# Nanobody substitutions against an LSM domain protein

The target is an LSM domain protein: MTYDEVKRFLHKKIIVTDIDGNRIKGIFTNTVSEYDTSSGKEEIELDAGKVFYGIPLDEIKDIIEIK

The starting nanobody, with both chains numbered sequentially: QVQLQESGGGLVAAGGSLRLSCAASGNISSFRFVGWYRQAPGKERELVASISIGGTIVYADSVKGRFTISRDNAKNTVYLAMASLKPEDTAVYYCAAIGKDKRVVPIYDEGGYDYWGQGTQVTVSS

Co-folded model of the target and the binder:
Amino acid sequence: MTYDEVKRFLHKKIIVTDIDGNRIKGIFTNTVSEYDTSSGKEEIELDAGKVFYGIPLDEIKDIIEIK
Amino acid sequence: QVQLQESGGGLVAAGGSLRLSCAASGNISSFRFVGWYRQAPGKERELVASISIGGTIVYADSVKGRFTISRDNAKNTVYLAMASLKPEDTAVYYCAAIGKDKRVVPIYDEGGYDYWGQGTQVTVSS
């Protein structure tokens, strides 16, 4: 996905489906620029409660908002 | 090799304020999270506050509204401003960081932190 496609989900509780079909639930807390990631790619930051995830935008297949 | 150095600890009266500093030998933007742990005598080490590279901040419930974490990338330093200090805040405060390489970031698990400072003592007198 692109930044323009994901930005509307910022601060929302979401489920991310990655390109491998994995589903990751959490709060979309921030984006991280490609200059600040070890992947060299823009990522989303996801608060999953016990852990945070860093997910590159190009590894995201779909996002749905949940309650 | 990354090193973290704390400063700003000391003795302060209850209700007082201190500011802790954590200087990194490497670039602090190379960490996914940088924050502070503390350990009081006879207690387990606990997360106090942490800040992500993206700017997301997490606080322990016991310090919300009293402590403020911030970072200054130009000075390669993370700060913990502590206000309204209580005797219960007496502890050794550790700077700790999680490296960029982790996709799964266990900020509440001290075993997930890759880098640790030596600690700075904060003592709050009643």
């Amino acid at each position: 996905m692109t930044y323009d496609e994901v930005k509307r989900f910022l601060h929302k509780k979401i489920i991310v489906t990655d390109i491998d079909g994995n589903r990751i639930k959490g709060i979309f807390t921030n984006t991280v620029s490609e200059y600040d990631t070890s992947s060299g790619k823009e990522e989303i930051e996801l608060d999953a409660g016990k852990v945070f995830y860093g997910i590159p935008l190009d590894e995201i297949k779909d996002i749905i908002e949940i309650k | 090799q990354v090193q973290l150095q704390e400063s700003g600890g000391g003795l302060v009266a209850a209700g007082g304020s201190l500011r802790l500093s954590c200087a990194a030998s490497g670039n602090i933007s190379s960490f996914r999270f940088v924050g502070w742990y503390r350990q009081a005598p006879g207690k387990e080490r606990e997360l106090v506050a942490s800040i992500s590279i993206g700017g997301t901040i997490v606080y322990a419930d016991s310090v919300k509204g009293r402590f403020t974490i911030s970072r200054d990338n130009a000075k390669n330093t993370v700060y913990l401003a502590m206000a309204s200090l209580k005797p219960e805040d007496t502890a050794v405060y550790y700077c700790a960081a999680i490296g960029k390489d982790k996709r799964v970031v266990p900020i509440y698990d001290e075993g997930g932190y890759d880098y640790w400072g030596q600690g700075t003592q904060v003592t709050v007198s009643s």

All structures here are computed rather than measured, and each change in binding reflects how a prediction rates that mutant's interface.

## F33Y + T56S

In the binder, Phe33 (CDR1) and Thr56 (CDR2) rest against target Phe52, and Thr56 also touches target Thr29 and hydrogen-bonds to Glu45. What follows from adding a hydroxyl to one and removing a methyl from the other?

Computed binding drops sharply, and the mutant cannot be placed reliably. Either change might disturb the fit around Phe52. The starting design remains the running best.

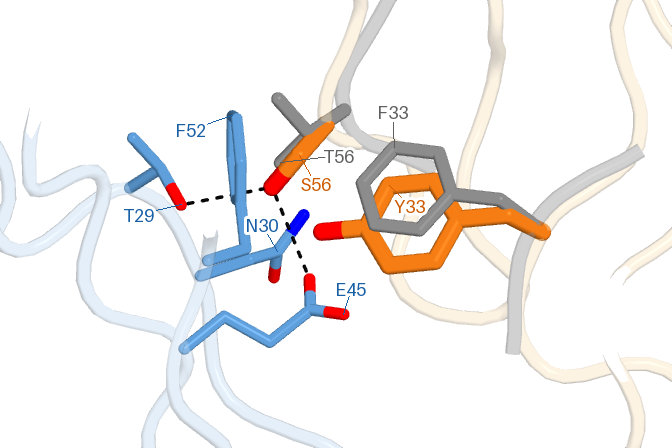
T56S and F33Y near target Thr29, Asn30, Glu45 and Phe52, with old side chains gray, new ones orange and target residues blue. Dashes in these pictures mark polar contacts in a single prediction; a bond that most other predictions lack is treated as absent in the text.

## G54N + P106D

Binder Gly54 (CDR2) hydrogen-bonds through its backbone to target Asn30, while Pro106 (CDR3) grazes target Lys50 and Val51. How do polar replacements fare?

They come out far behind in the prediction, with no dependable binding position. Replacing glycine or proline may alter a loop's shape.

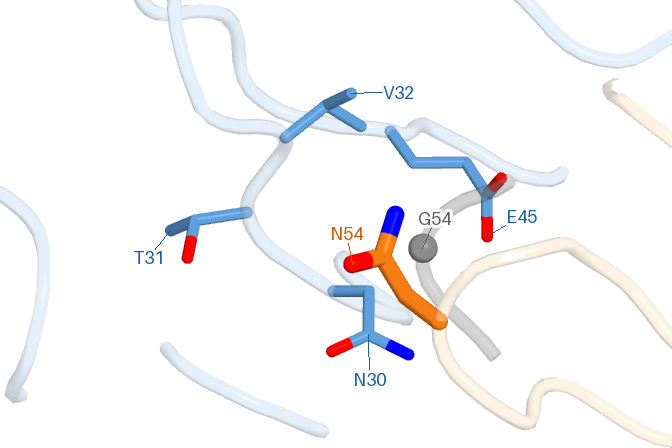
G54N beside target Asn30, Thr31, Val32 and Glu45.

## T56R + Y108D

Binder Thr56 bonds to target Glu45, and Tyr108 (CDR3) lies against target Lys50. What happens when each takes a charge opposite to its neighbor's?

The predicted effect is strongly negative, and the placement is uncertain. Arginine may be too long here, or aspartate a poor substitute for the ring.

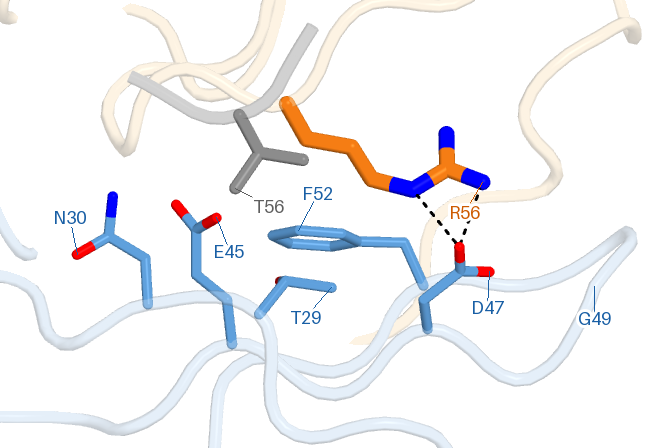
T56R among target Thr29, Asn30, Glu45, Asp47, Gly49 and Phe52.

## G54P + K100R

Binder Gly54 offers target Asn30 only its backbone. Lys100 (CDR3) runs along target Asp36, Thr37 and Ser38, hydrogen-bonding to Asp36 and Ser38. How do proline and arginine compare?

This mutant ranks higher and becomes the running best. Pro54 keeps the backbone bond and nestles against target Asn30 and Val32, while Arg100 adds a hydrogen bond to the backbone of target Tyr35. A stiffer loop, added packing or arginine's extra donors could each contribute.

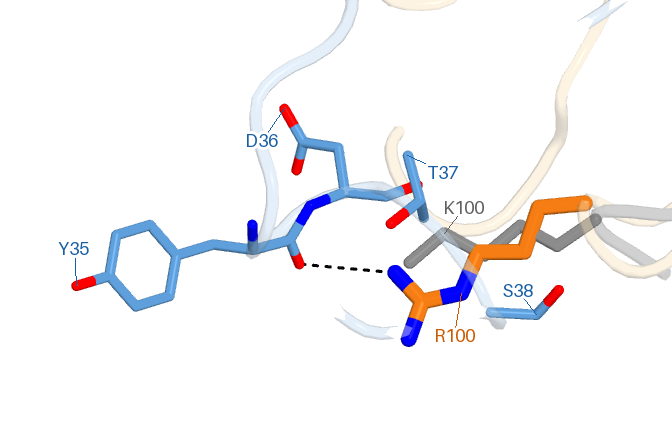
K100R alongside target Tyr35, Asp36, Thr37 and Ser38.

## P54F + T56A

Binder Pro54 sits against target Asn30 and Val32, and Thr56 now hydrogen-bonds to both Asn30 and Glu45. What if the first grows and the second shrinks?

The mutant is far inferior by the score and has no trustworthy placement. Phenylalanine may crowd the site, and alanine lacks threonine's hydroxyl.

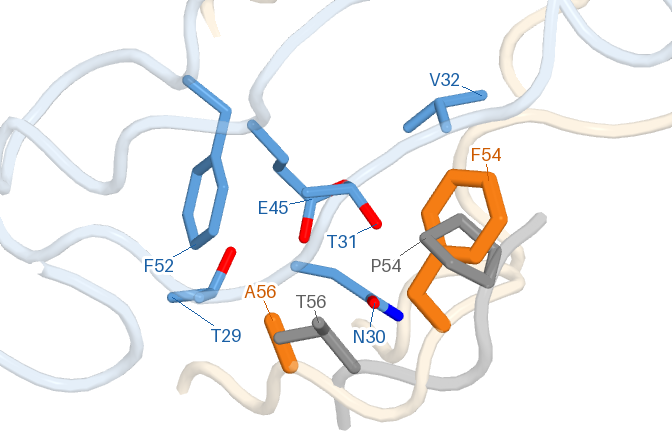
P54F and T56A near target Thr29, Asn30, Thr31, Val32, Glu45 and Phe52.

## I28L + I107L

Binder Ile28 (CDR1) has no lasting target contact, while Ile107 (CDR3) leans on target Phe52. Does switching both to leucine matter?

Computed binding goes up, making this the running best. Leu107 still meets Phe52, and Leu28 still has no steady partner. Binder Thr56 loses its contact with Phe52, and Arg100 its bond to target Ser38, so the contacts do not explain the gain.

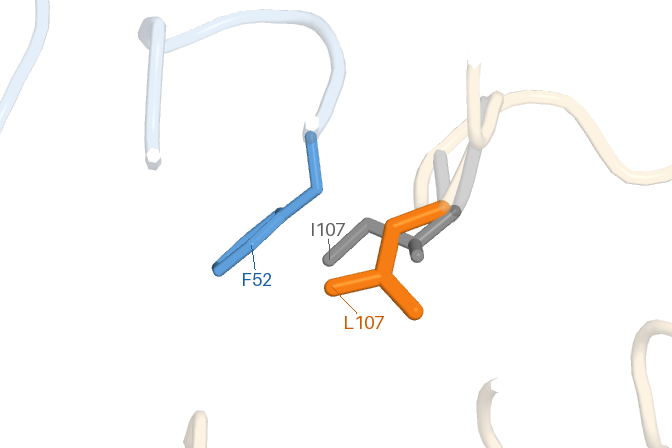
I107L next to target Phe52.

## P54V + Y108R

Binder Pro54 touches target Asn30 and Val32, and Tyr108 lies along target Lys50. What do valine and arginine do in their places?

The mutant ranks much lower. Val54 keeps proline's contacts, but Arg108 leaves Lys50 for a hydrogen bond to the backbone of target Gly49. Binder Arg32 shifts its salt bridge from target Glu43 to Glu45, and Arg100 gains a bond to target Asp36's backbone. Lost rigidity or lost ring packing may outweigh the new bonds.

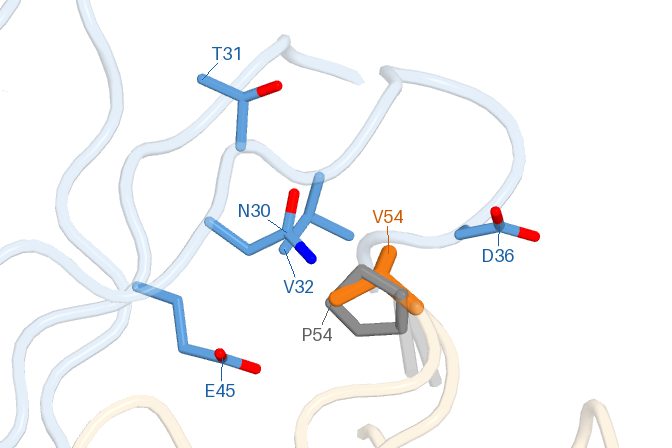
P54V near target Asn30, Thr31, Val32, Asp36 and Glu45.

## P54V + V58S

Valine again replaces binder Pro54 beside target Asn30 and Val32, while Val58 (CDR2), which touches target Phe52, becomes serine. How does this pairing do?

It falls far behind in the prediction. Val54 retains the contacts, but Ser58 only brushes Phe52. Binder Thr56 loses its bond to Asn30, although Arg100 regains its bond to target Ser38. Reduced cover of Phe52 is a plausible cost, as is the loss of proline, shared with the previous mutant.

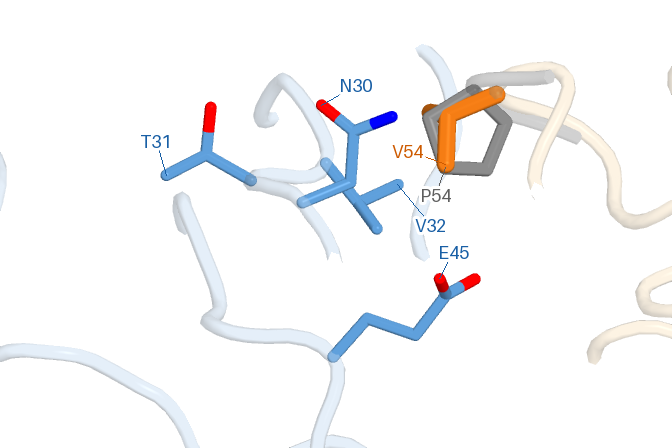
P54V beside target Asn30, Thr31, Val32 and Glu45.

## S52K + I53N

In CDR2, binder Ser52 hydrogen-bonds to target Glu45, and Ile53 rests on target Asp36. What is the effect of lysine and asparagine here?

Computed binding goes down steeply, leaving the docking uncertain. Lysine may not fit where a small hydroxyl serves Glu45, and asparagine gives up nonpolar surface.

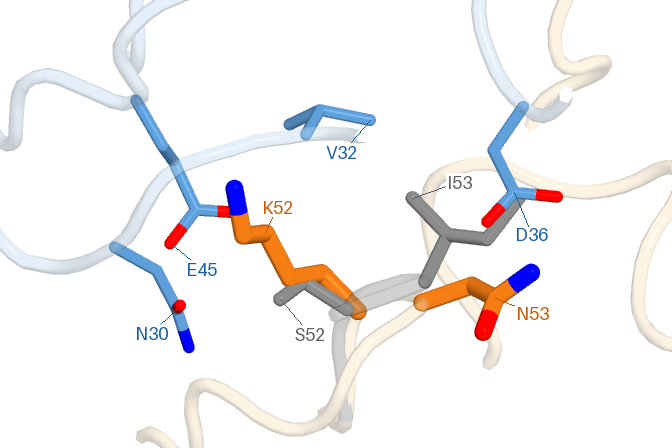
I53N and S52K, laid onto the earlier design's pose, near target Asn30, Val32, Asp36 and Glu45.

## I53R + P54L

Binder Ile53 contacts target Asp36, next to where Pro54 meets target Asn30 and Val32. How does the loop respond to larger residues?

The predicted effect is heavily negative, with no convincing arrangement of the complex. Although arginine could pair with Asp36, this turn may need compact side chains or proline's constraint.

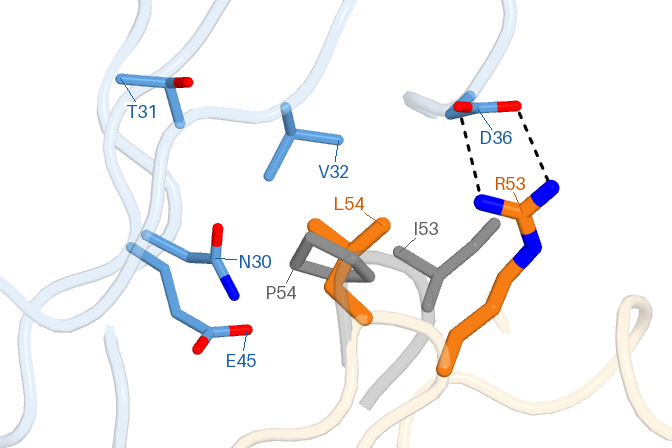
P54L and I53R near target Asn30, Thr31, Val32, Asp36 and Glu45.

## S30R + V105F

Binder Ser30 (CDR1) has no steady target partner. Val105 (CDR3) touches target Phe52 and pairs with it backbone to backbone. What do arginine and phenylalanine bring?

The mutant is superior by the score and takes over as the running best. Phe105 keeps both interactions, perhaps with a better fit of ring against ring, while Arg30 forms no lasting contact. Binder Arg32 now touches target Val32, and Arg100 gains a salt bridge to target Asp36 and a bond to Ser38. Neither substitution can be credited alone.

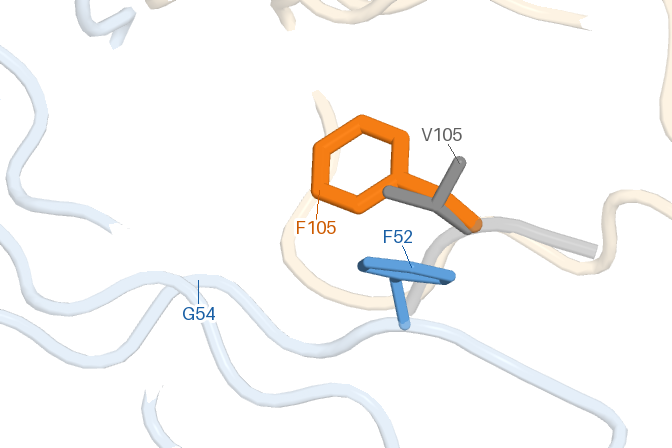
V105F beside target Phe52 and Gly54.

## R103L + Y108Q

Binder Arg103 (CDR3) pairs its backbone with target Gly54, lies on Pro56 and forms a salt bridge with Glu59. Binder Tyr108 contacts target Lys50. How do leucine and glutamine compare?

The mutant ranks lower. Leu103 keeps only the backbone bond, and Gln108 has no stable contact. The lost charge pairing and packing probably account for the decline.

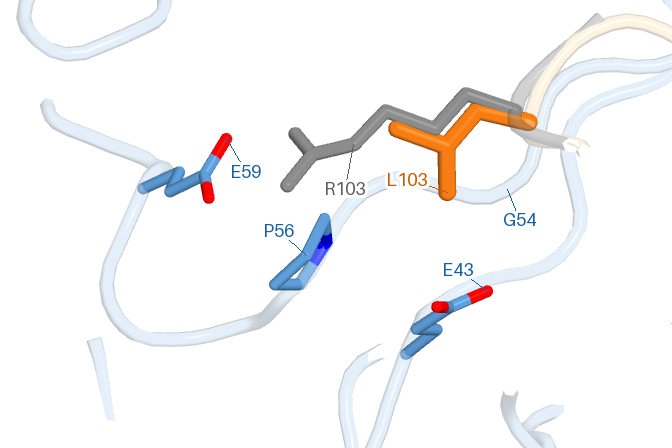
R103L near target Glu43, Gly54, Pro56 and Glu59.

## F33H + T56I

Binder Phe33 and Thr56 flank target Phe52, with Thr56 bonded to target Asn30 and Glu45. What comes of a more polar ring and a less polar branch?

The mutant comes out far behind in the prediction and cannot be positioned with confidence. Isoleucine cannot make threonine's side-chain bonds, and histidine may suit Phe52 less well.

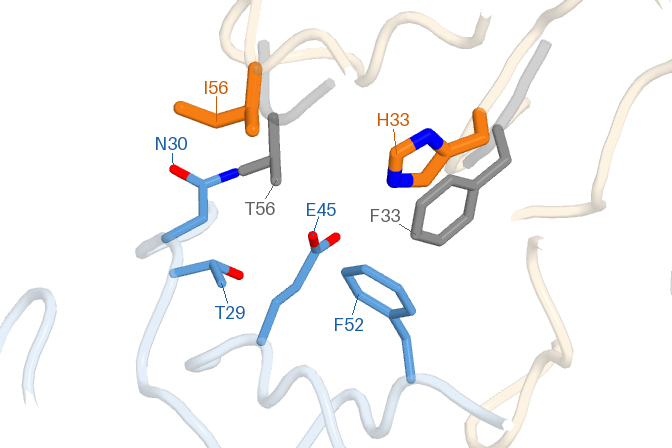
T56I and F33H near target Thr29, Asn30, Glu45 and Phe52.

## D101Y + V104I

In CDR3, binder Asp101 skims target Ser38, and Val104 sits against target Val51 and Tyr53. What does added bulk do?

Computed binding falls a long way, and no reliable complex emerges. Position 104 may be snug, or Asp101 may help shape the loop, but the contacts cannot settle this.

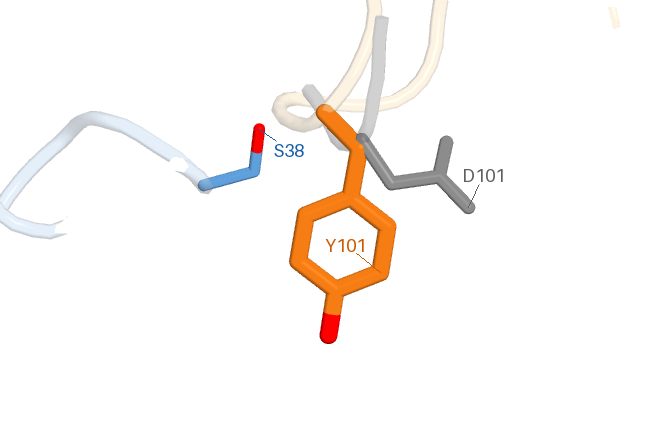
D101Y, laid onto the earlier design's pose, beside target Ser38.

## S29R + F105L

Binder Ser29 (CDR1) lightly touches target Asp36, and Phe105 lies against target Phe52. How do arginine and leucine fare?

They are far inferior by the score. Arg29 forms a salt bridge with Asp36 while binder Arg100 loses its own, suggesting competition. Leu105 keeps the Phe52 interactions, but binder Arg32 leaves target Val32 and binder Val104 leaves target Val51. Losing the ring may loosen the fit.

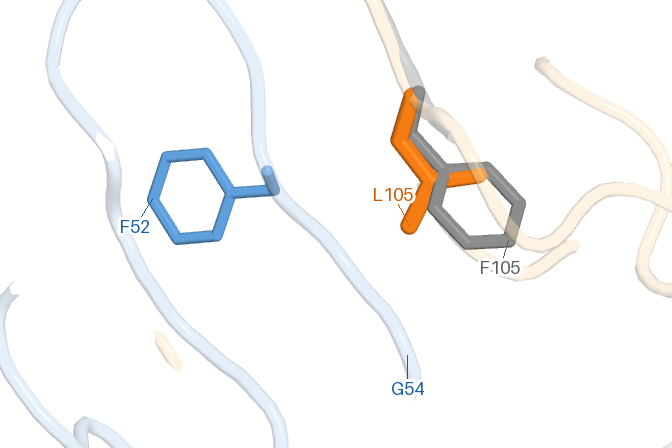
F105L beside target Phe52 and Gly54.

## R32T + T56Y

Binder Arg32 (CDR1) touches target Val32 and forms a salt bridge with Glu43. Binder Thr56 bonds to target Asn30 and Glu45. What happens when the first is shortened and the second enlarged?

The predicted effect is severely negative, and the binding position is unresolved. Threonine cannot form the salt bridge, and tyrosine probably puts its hydroxyl too far out.

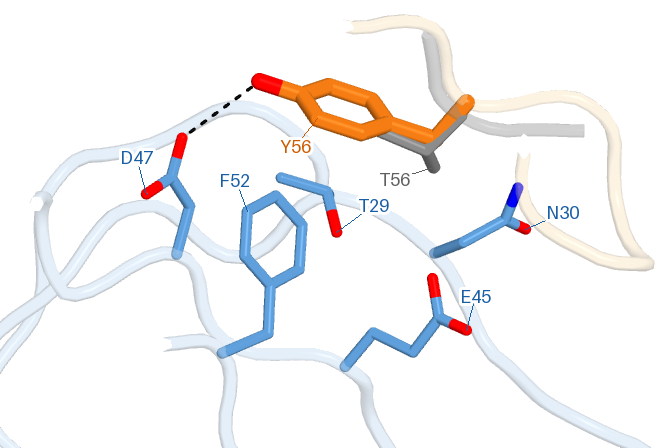
T56Y among target Thr29, Asn30, Glu45, Asp47 and Phe52.

## R103K + F105V

Binder Arg103 contacts target Gly54, Pro56 and Glu59, and Phe105 meets target Phe52. What results from lysine and a return to valine?

The mutant ranks much lower. Lys103 keeps the backbone bond and salt bridge but no longer lies on Pro56, and Val105 still engages Phe52. As with Leu105, the binder's Arg32 loses target Val32 and its Arg100 loses the salt bridge to Asp36. This suggests that Phe105 supports the wider interface, though Lys103 may share the blame.

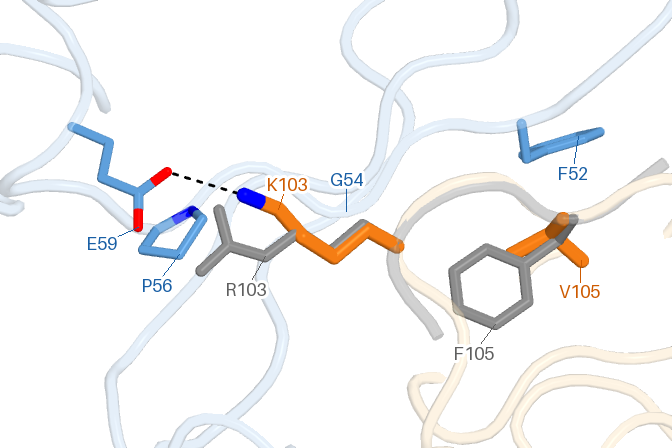
R103K and F105V near target Phe52, Gly54, Pro56 and Glu59.

## What the predictions favor

The best design carries I28L + S30R + G54P + K100R + V105F + I107L and comes out far ahead of the start in the prediction: QVQLQESGGGLVAAGGSLRLSCAASGNLSRFRFVGWYRQAPGKERELVASISIPGTIVYADSVKGRFTISRDNAKNTVYLAMASLKPEDTAVYYCAAIGRDKRVFPLYDEGGYDYWGQGTQVTVSS

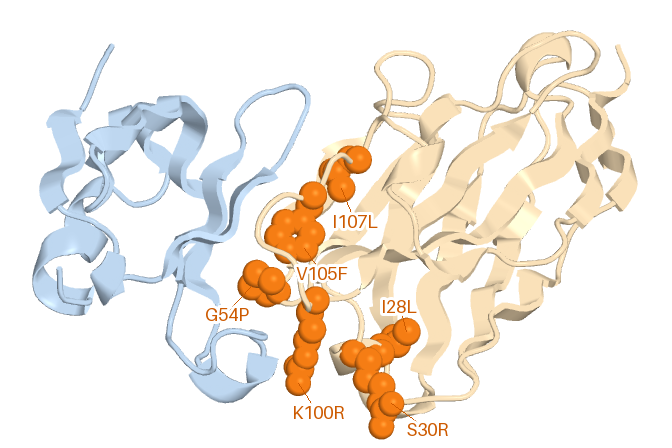
The final complex, with the target pale blue, the binder pale orange and side chains that differ from the start as orange spheres.

Because substitutions came in pairs, these preferences are inferences. The predictions favor surrounding target Phe52 with nonpolar side chains: binder Phe33, Val58, Phe105 and Leu107. Binder residues 103 and 105 pair backbones with target Gly54 and Phe52, while Val104 covers target Val51 and Tyr53, and Tyr108 lies along Lys50.

In CDR2 they favor compact residues: Ser52 and Thr56 offering hydroxyls to target Glu45, Ile53 against Asp36, and Pro54 against Asn30 and Val32. Around the edge, binder arginines at 32, 100 and 103 meet target Glu43, Asp36 and Glu59, respectively.

The predictions argue against replacing binder Thr56, Pro54 or Tyr108, adding bulk to CDR2, thinning the nonpolar cover of target Phe52, or introducing a charge merely because an opposite one lies nearby.